Substitutions in a minibinder against a Patescibacteria response regulatory domain

A helical phenylalanine, contacted by two binder helices at once, marked the site on the target, a response regulatory domain-containing protein from the Patescibacteria group. Beside it lay a hydrophobic patch with basic residues on one side and acidic residues on the other. All structures and binding outcomes here were computed, and none was tested by experiment.

Target sequence: MGAKKTASRKEGKGGANTLVLVVEDDKFLRDLMVQKLKREGFAVDEAMDGEEALKHAKEITPSIILLDLILPGIDGFEVLRQLKAEAKNANVPVIILSNLGQREDIEKGMSLGAADFLIKAHFTPGEIVAKVKSIVGG

Starting binder sequence: QEERDDSDFRAFIRYVSEMIELFREKYEELKKNGEDDDDDEVLEDLLYQAFNHFRELKREEDDDDDDDETRRLRRKLLAYLDELAKRLE

In silico complex, binder last:
């Protein structure tokens, strides 16, 4: 039993029980990422700003969060800080997906507890999903 | 002078905005036709990257920053638009 409990994670699909929260304010960009994740077998929840992201993470604990830093209202750094301050979300991996890519931004995001920092313009949606699988597929 | 450069940049932004919107509309029409193949995913990747590069370039406009990075972004963006045009014809 114990030696085989991880064998199913190599099936190549993310599994319908793995919930990804996508936080992105641009509807078209959000729809493209959501569609890609759903094709890969993930359940997906959406948020268009930081307040919605915090509300959704309170109601349903996602398996992983894709978080843009540039959001209307509460900025993404503050969202990340609040997510990690809540005990139930403290262990939820957060990948920052942002076009903010200066060293200071990356260092700040990682110091706040992000699992990774990806500059959106440097990755295809498929490469982003591969990173999601890498983190949650364990 | 400064006026010439600023008007050229605004014209470029308007052109790219119109092209990106056209390609988004053509993509959404193709999705309604229900054809789902590998070309759709390549097209979606190109749109994702083009939209993100465009948003980055628009933020540079707000900063009044016309440096080597801005010129590289413009060239990358034009390359994505050219590839989109080929795939959406």
């Amino acid at each position: 039993m114990g030696a085989k409990k991880t064998a199913s994670r190599k099936e190549g699909k993310g599994g319908a029980n793995t919930l990804v929260l996508v936080v992105e304010d641009d509807k078209f960009l959000r729809d493209l990422m959501v569609q890609k994740l759903k094709r890969e077998g993930f359940a997906v929840d959406e948020a268009m700003d930081g307040e919605e992201a915090l509300k959704h993470a309170k109601e349903i604990t996602p398996s992983i969060i894709l978080l843009d830093l540039i959001l209307p209202g509460i900025d993404g750094f503050e969202v990340l800080r609040q997510l990690k301050a809540e005990a139930k979300n403290a262990n939820v991996p957060v990948i920052i997906l942002s076009n903010l890519g200066q060293r200071e931004d990356i260092e700040k995001g990682m110091s706040l507890g992000a699992a990774d920092f990806l500059i959106k313009a440097h990755f295809t949606p498929g490469e982003i999903v591969a990173k999601v699988k890498s983190i949650v597929g364990g | 002078q400064e006026e010439r450069d600023d008007s050229d940049f605004r014209a470029f932004i308007r052109y790219v905005s119109e092209m990106i919107e056209l390609f988004r509309e053509k993509y959404e029409e193709l999705k309604k036709n229900g054809e789902d193949d590998d070309d759709d995913e390549v097209l979606e990747d190109l749109l994702y990257q083009a939209f993100n590069h465009f948003r980055e370039l628009k933020r540079e406009e707000d900063d009044d920053d016309d440096d080597d990075e801005t010129r590289r972004l413009r060239r990358k963006l034009l390359a994505y638009l050219d590839e989109l045009a080929k795939r959406l014809e």

The starting binder met this phenylalanine, target Phe28, with Arg24 and Tyr27 of helix 1 and Leu47 and Phe51 of helix 2. Helix 2 supplied most other contacts. Each trial was compared with the parent, the best design up to that point.

Trial 1. Glu44Tyr, Tyr48Asp and Phe51Met, all in helix 2, gave a variant predicted to bind far worse. In the parent, Glu44 formed a salt bridge with target Arg39, Tyr48 lay against target Leu29, Leu32, Met33, Pro125 and Ile128, and Phe51 touched target Phe28 and Leu29. The variant could not be placed reliably. A carboxylate in the hydrophobic patch was a plausible cause, although no substitution was isolated.

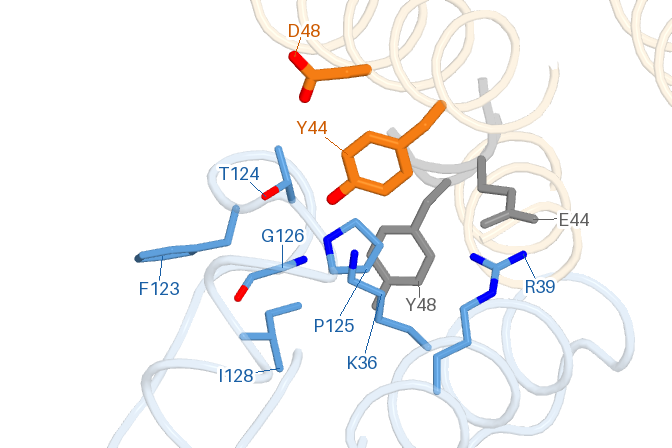
Tyr48Asp and Glu44Tyr laid onto the parent's pose near target Arg39, Pro125 and Ile128, with old side chains gray, new ones orange and target residues blue. These views use one predicted model apiece and draw its polar contacts as dashes; the text counts only contacts that most of the models share.

Trial 2. Predicted binding was far worse with Leu47Ile, Asn52Lys and Arg55Ala. Binder Leu47 had rested on target Phe28, Asn52 had hydrogen-bonded to target Asn99, and Arg55 had paired with target Glu24 and Asp25. No dependable complex emerged, perhaps because the salt bridges were removed while a new positive charge approached target Lys120.

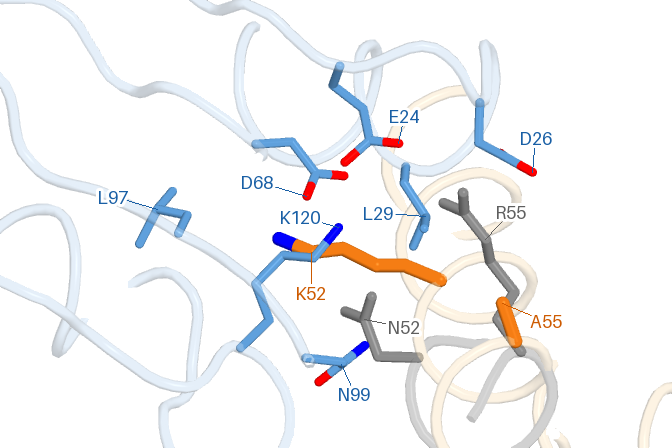
Arg55Ala and Asn52Lys overlaid on the parent's pose near target Glu24, Asn99 and Lys120.

Trial 3. The combination of Asp36His, Leu47Lys and Glu56Thr was predicted to bind far worse, and its placement was uncertain. In the parent, loop residue Asp36 had no stable target contact and Glu56 only grazed target Asn99 and Ala121. Suspicion therefore fell on Leu47Lys, which put a charge where leucine had covered target Phe28.

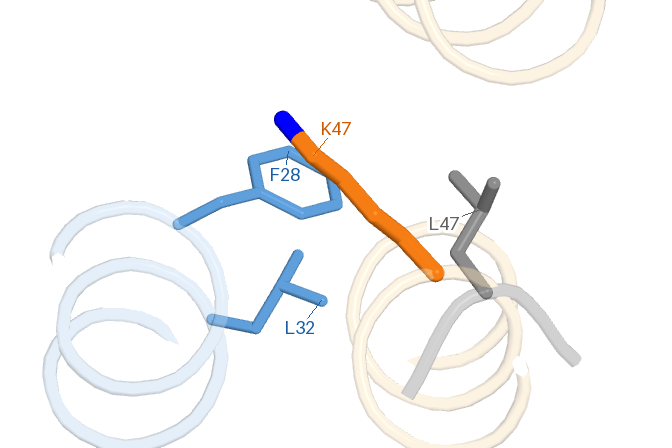
Leu47Lys on the parent's pose beside target Phe28 and Leu32.

Trial 4. With Arg24Leu and Glu44Arg, the design was predicted to bind far worse. Binder Arg24 had leaned on target Phe28, while Glu44 had engaged target Leu32, Gln35 and Arg39. No reliable pose was available to inspect, but the charge reversal probably turned attraction to target Arg39 into repulsion.

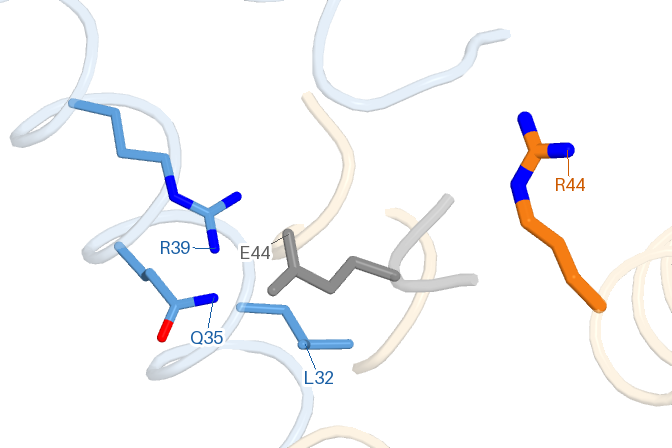
Glu44Arg on the parent's pose near target Leu32, Gln35 and Arg39.

Trial 5. Asp45His, Tyr48His and Asn52Arg made predicted binding far worse and left the pose unresolved. Binder Asp45 had contacted target Thr124 and Pro125. The smaller, more polar histidine at position 48 may have covered the hydrophobic patch poorly, and arginine at 52 may have been repelled by target Lys120.

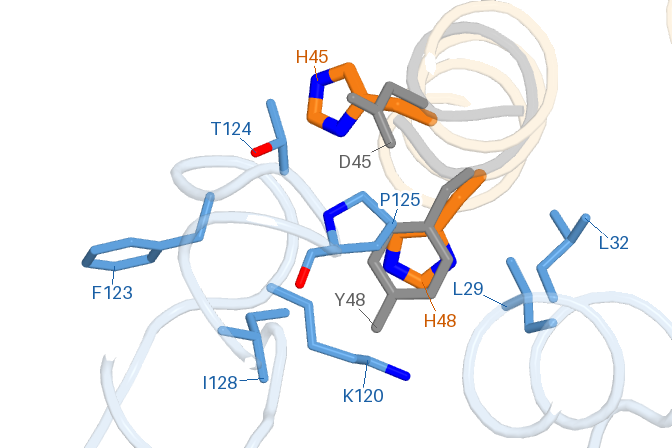
Tyr48His and Asp45His overlaid on the parent's pose near target Leu29, Leu32, Thr124 and Pro125.

Trial 6. Asn52Gln alone left predicted binding about the same and was not kept. The longer amide preserved the hydrogen bond to target Asn99 and the packing against Leu29 and Lys120, but lost contact with target Ala121. Nearby, binder Asp45 exchanged its contact with target Thr124 for a salt bridge to target Lys36.

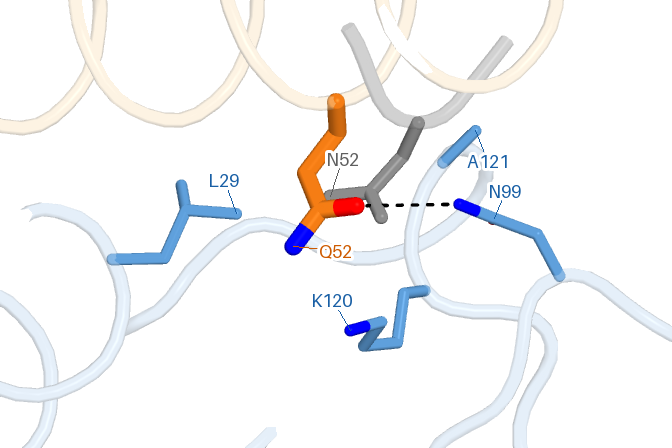
Asn52Gln with target Leu29, Asn99, Lys120 and Ala121.

Trial 7. The Tyr48Trp variant was predicted to bind better and became the parent. Tryptophan retained the tyrosine's hydrophobic partners, also reached target Lys120 and Thr124, and hydrogen-bonded to the backbone of target Lys120 and Phe123. The larger ring apparently filled the patch more fully while adding polar anchoring, outweighing the lost contact between binder Asp45 and target Pro125.

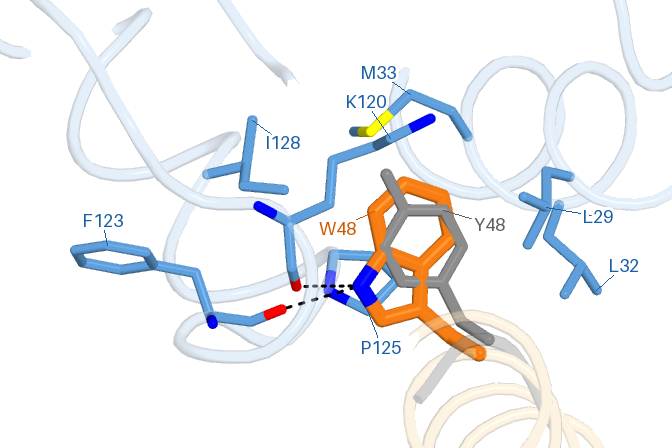
Tyr48Trp among target Leu29, Leu32, Met33, Lys120, Phe123, Pro125 and Ile128.

Trial 8. Glu41Arg, Glu44Ala and Arg59His together gave far worse predicted binding, with no trustworthy pose. Binder Glu41 had formed salt bridges with target Lys36 and Arg39, and Glu44 with the same arginine, whereas binder Arg59 made only marginal contact. Removing both acids and facing this basic edge with an arginine was the likely problem.

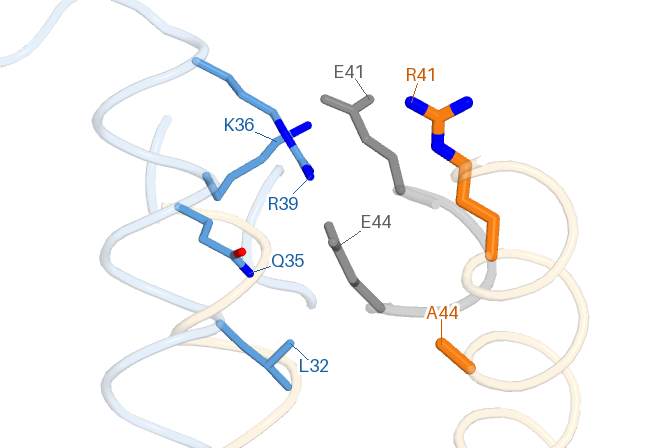
Glu44Ala and Glu41Arg on the parent's pose near target Leu32, Gln35, Lys36 and Arg39.

Trial 9. Glu35Ala made no appreciable difference to predicted binding and was set aside. Neither side chain at this binder loop position contacted the target consistently. A hydrogen bond between binder Tyr27 and target Gln35 disappeared without evident cost.

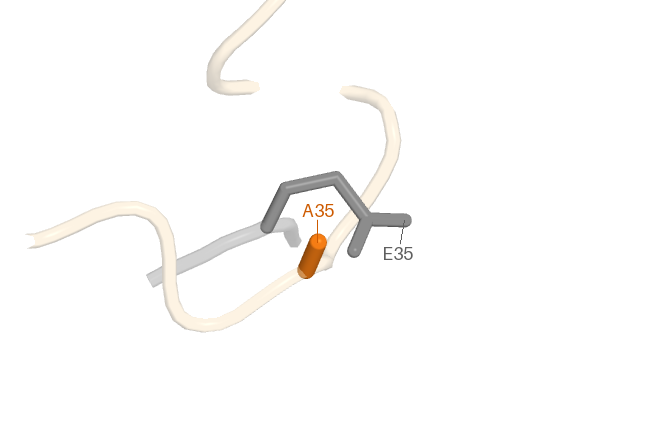
Glu35Ala, with no target residue close enough to be drawn.

Trial 10. A variant carrying Glu44Gln, Asp45Gln and Asn52Gln was predicted to bind far worse. Binder Gln44 contacted target Leu32 and Gln35 but lacked the salt bridge to Arg39. Binder Gln45 touched target Thr124, Gln52 kept the asparagine's partners, and Gln49 gained a hydrogen bond to the target Phe123 backbone. Because Asn52Gln had been neutral in an earlier parent, losing two negative charges near the basic edge seemed the better explanation.

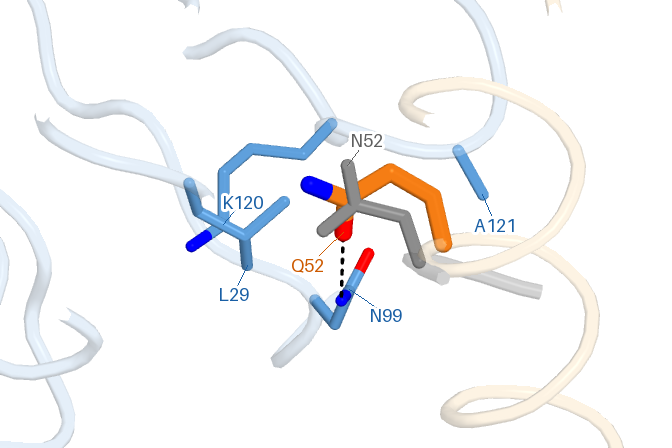
Asn52Gln beside target Leu29, Asn99, Lys120 and Ala121.

Trial 11. Gln49Lys, Phe51Val and Arg59Leu yielded better predicted binding, and all three were carried forward. Binder Lys49 reached target Phe123 as well as Thr124, and the smaller Val51 still met target Phe28 and Leu29. Binder Leu59 settled against target Ile70, Asn99 and Leu100, a surface the arginine had only brushed. That added nonpolar packing may have helped, but the contributions were not separated.

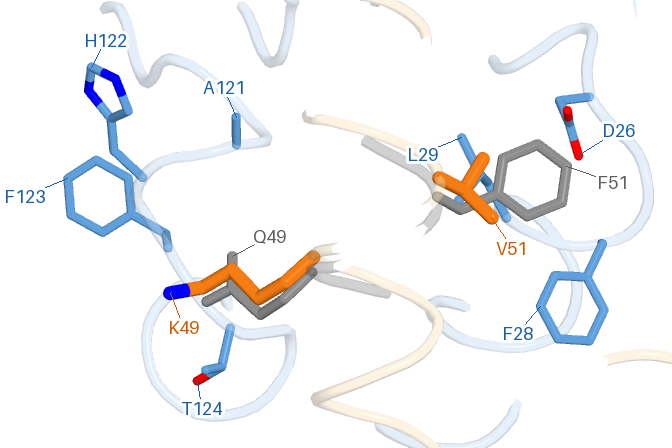
Gln49Lys and Phe51Val with target Phe28, Leu29, Phe123 and Thr124.

Trial 12. With Arg24Val, the design was predicted to bind about as well as the parent, which was retained. Valine still touched target Phe28, suggesting that this contact needed no charge. Contacts from binder Asp36 to target Arg39 and from binder Lys49 to target Phe123 lapsed.

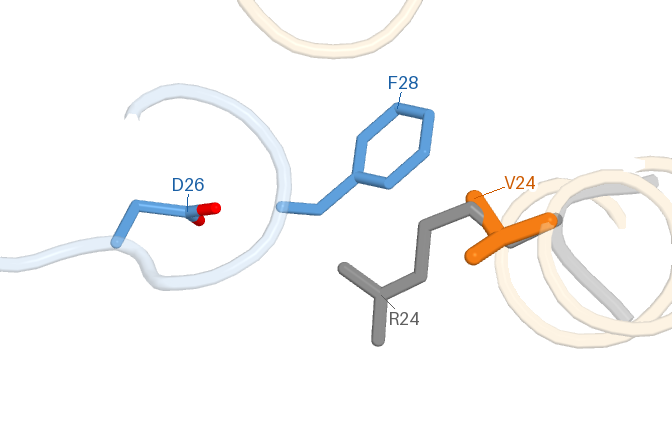
Arg24Val beside target Asp26 and Phe28.

Trial 13. Arg24Val, Trp48Ile and Lys49His led to far worse predicted binding and no credible pose. Binder Trp48 had spanned the hydrophobic patch, with Lys49 against target Phe123 and Thr124. Since Arg24Val alone was neutral, the other two were implicated, especially isoleucine, which offered neither the indole's broad surface nor its hydrogen-bond donor.

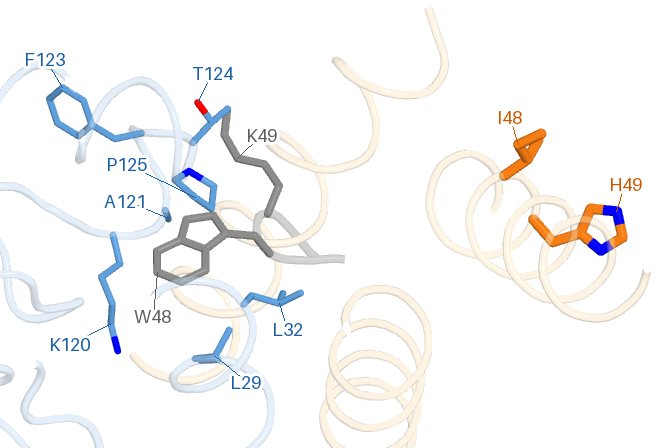
Trp48Ile and Lys49His laid onto the parent's pose near target Leu29, Lys120, Phe123 and Pro125.

Trial 14. After Glu44Leu, Leu47Ile and Asn52Leu, the design was predicted to bind far worse and could not be positioned with confidence. Leucine side chains could not reproduce the polar bonds from binder Glu44 to target Gln35 and Arg39, or from binder Asn52 to target Asn99. Isoleucine's different branching might also have disturbed packing against target Phe28.

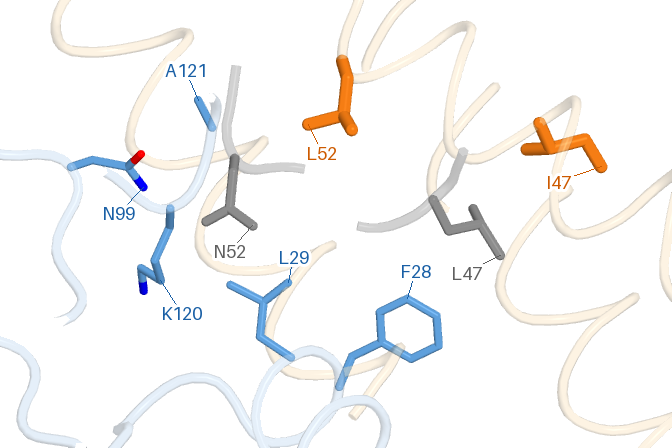
Asn52Leu and Leu47Ile on the parent's pose near target Phe28, Leu29, Asn99 and Lys120.

Trial 15. Predicted binding was essentially unchanged by Glu41Val, Val51Gly and Glu56Phe, and none was adopted. Binder position 41 lost its salt bridges to target Lys36 and Arg39, and Gly51 scarcely reached target Leu29. Meanwhile, target Asn99 gained packing from binder Phe56 and a hydrogen bond from the binder Asn52 backbone. Either gains offset losses, or the lost contacts mattered little.

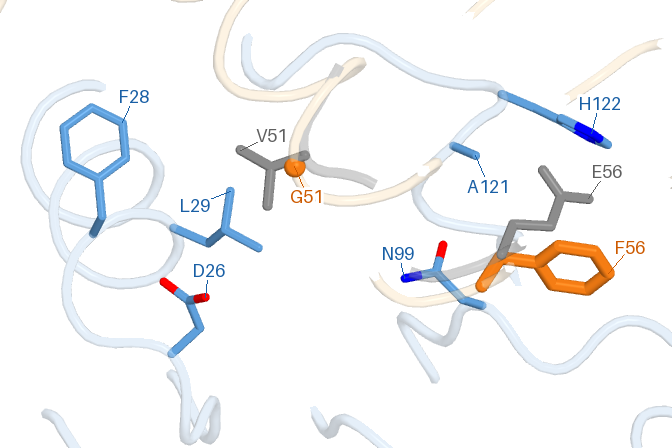
Val51Gly and Glu56Phe with target Phe28, Leu29, Asn99 and Ala121.

Trial 16. Val16Ala and Arg24Lys, both in helix 1, produced a design predicted to bind better, which became the parent. Binder position 16 had no stable target contact before or after, and Lys24 rested on target Phe28 as arginine had. Binder Lys49 traded its contact with target Phe123 for a hydrogen bond to the target Ala121 backbone. These small shifts did not clearly explain the gain.

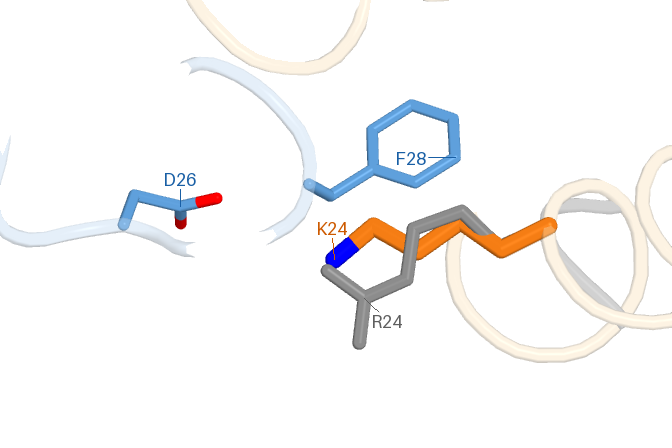
Arg24Lys beside target Asp26 and Phe28.

Trial 17. Lys49Leu, His53Tyr and Phe54Tyr left predicted binding about level, so the parent stood. Binder Leu49 gave up the hydrogen bond to target Ala121, Tyr53 touched that alanine as histidine had, and position 54 stayed off the interface. Binder Arg55 gained interactions with target Asp68 and Asn99, without net benefit.

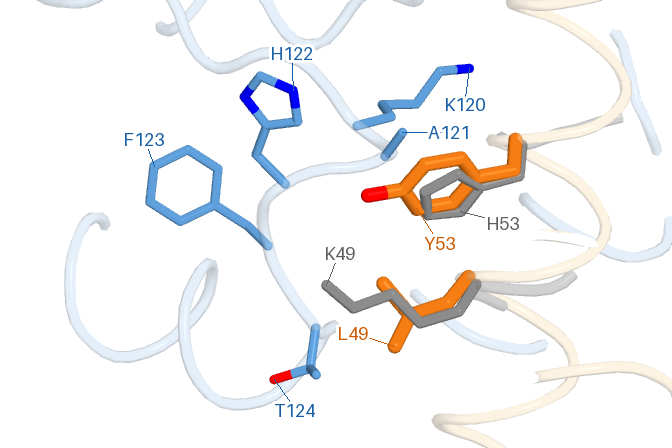
Lys49Leu and His53Tyr with target Ala121, Phe123 and Thr124.

Trial 18. The variant with Arg55Gln, Glu56Gly and Leu57Tyr was predicted to bind better and was kept. Binder Arg55 had formed salt bridges with target Glu24, Asp25 and Asp26, but sat close to the like charge of target Lys120. Glutamine instead hydrogen-bonded to target Asp26 and Asn99, possibly preserving polar contact without that repulsion. Binder Gly56 only grazed the target and Tyr57 made no lasting contact, though either could have contributed indirectly.

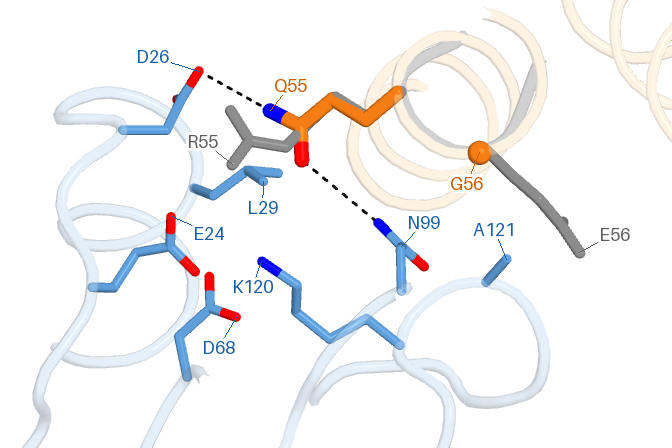
Arg55Gln and Glu56Gly with target Glu24, Asp26, Asn99 and Lys120.

The best design overall came from trial 18. It carried Val16Ala, Arg24Lys, Tyr48Trp, Gln49Lys, Phe51Val, Arg55Gln, Glu56Gly, Leu57Tyr and Arg59Leu, had a confidently modelled interface, and was predicted to bind far better than the start.

Final binder sequence: QEERDDSDFRAFIRYASEMIELFKEKYEELKKNGEDDDDDEVLEDLLWKAVNHFQGYKLEEDDDDDDDETRRLRRKLLAYLDELAKRLE

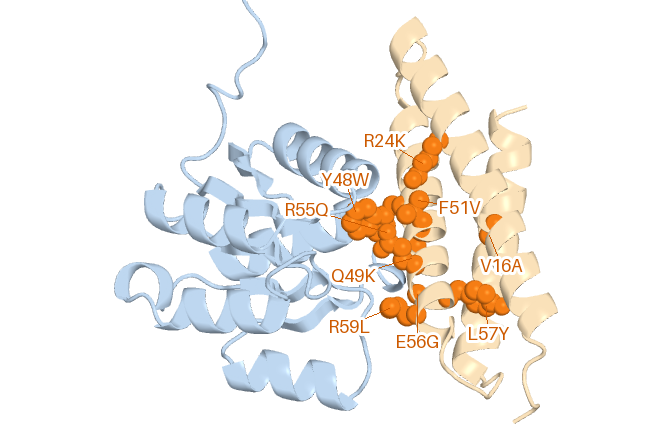
The final complex, with the target pale blue, the binder pale orange and side chains that differ from the start as orange spheres.

The predictions favored a binder helix with a hydrophobic center and polar flanks matched to the target. Tryptophan at binder position 48, covering the patch around target Leu29 and Pro125 and bonding to the adjacent backbone, was the only substitution shown to help alone. Around it, the favored design had Leu47, Val51, Tyr27 and Lys24 against target Phe28, and Leu59 against target Ile70. On the flanks, the predictions favored an acid at binder position 44 facing target Arg39, and amides at 52 and 55 near target Asn99, while the acid at 41 appeared replaceable.

The features to avoid were inferred from combined substitutions and were therefore less certain. On the binder, they were a smaller or charged residue at 48, loss of the acid at 44, lysine or isoleucine at 47, and a basic or purely hydrophobic side chain at 52.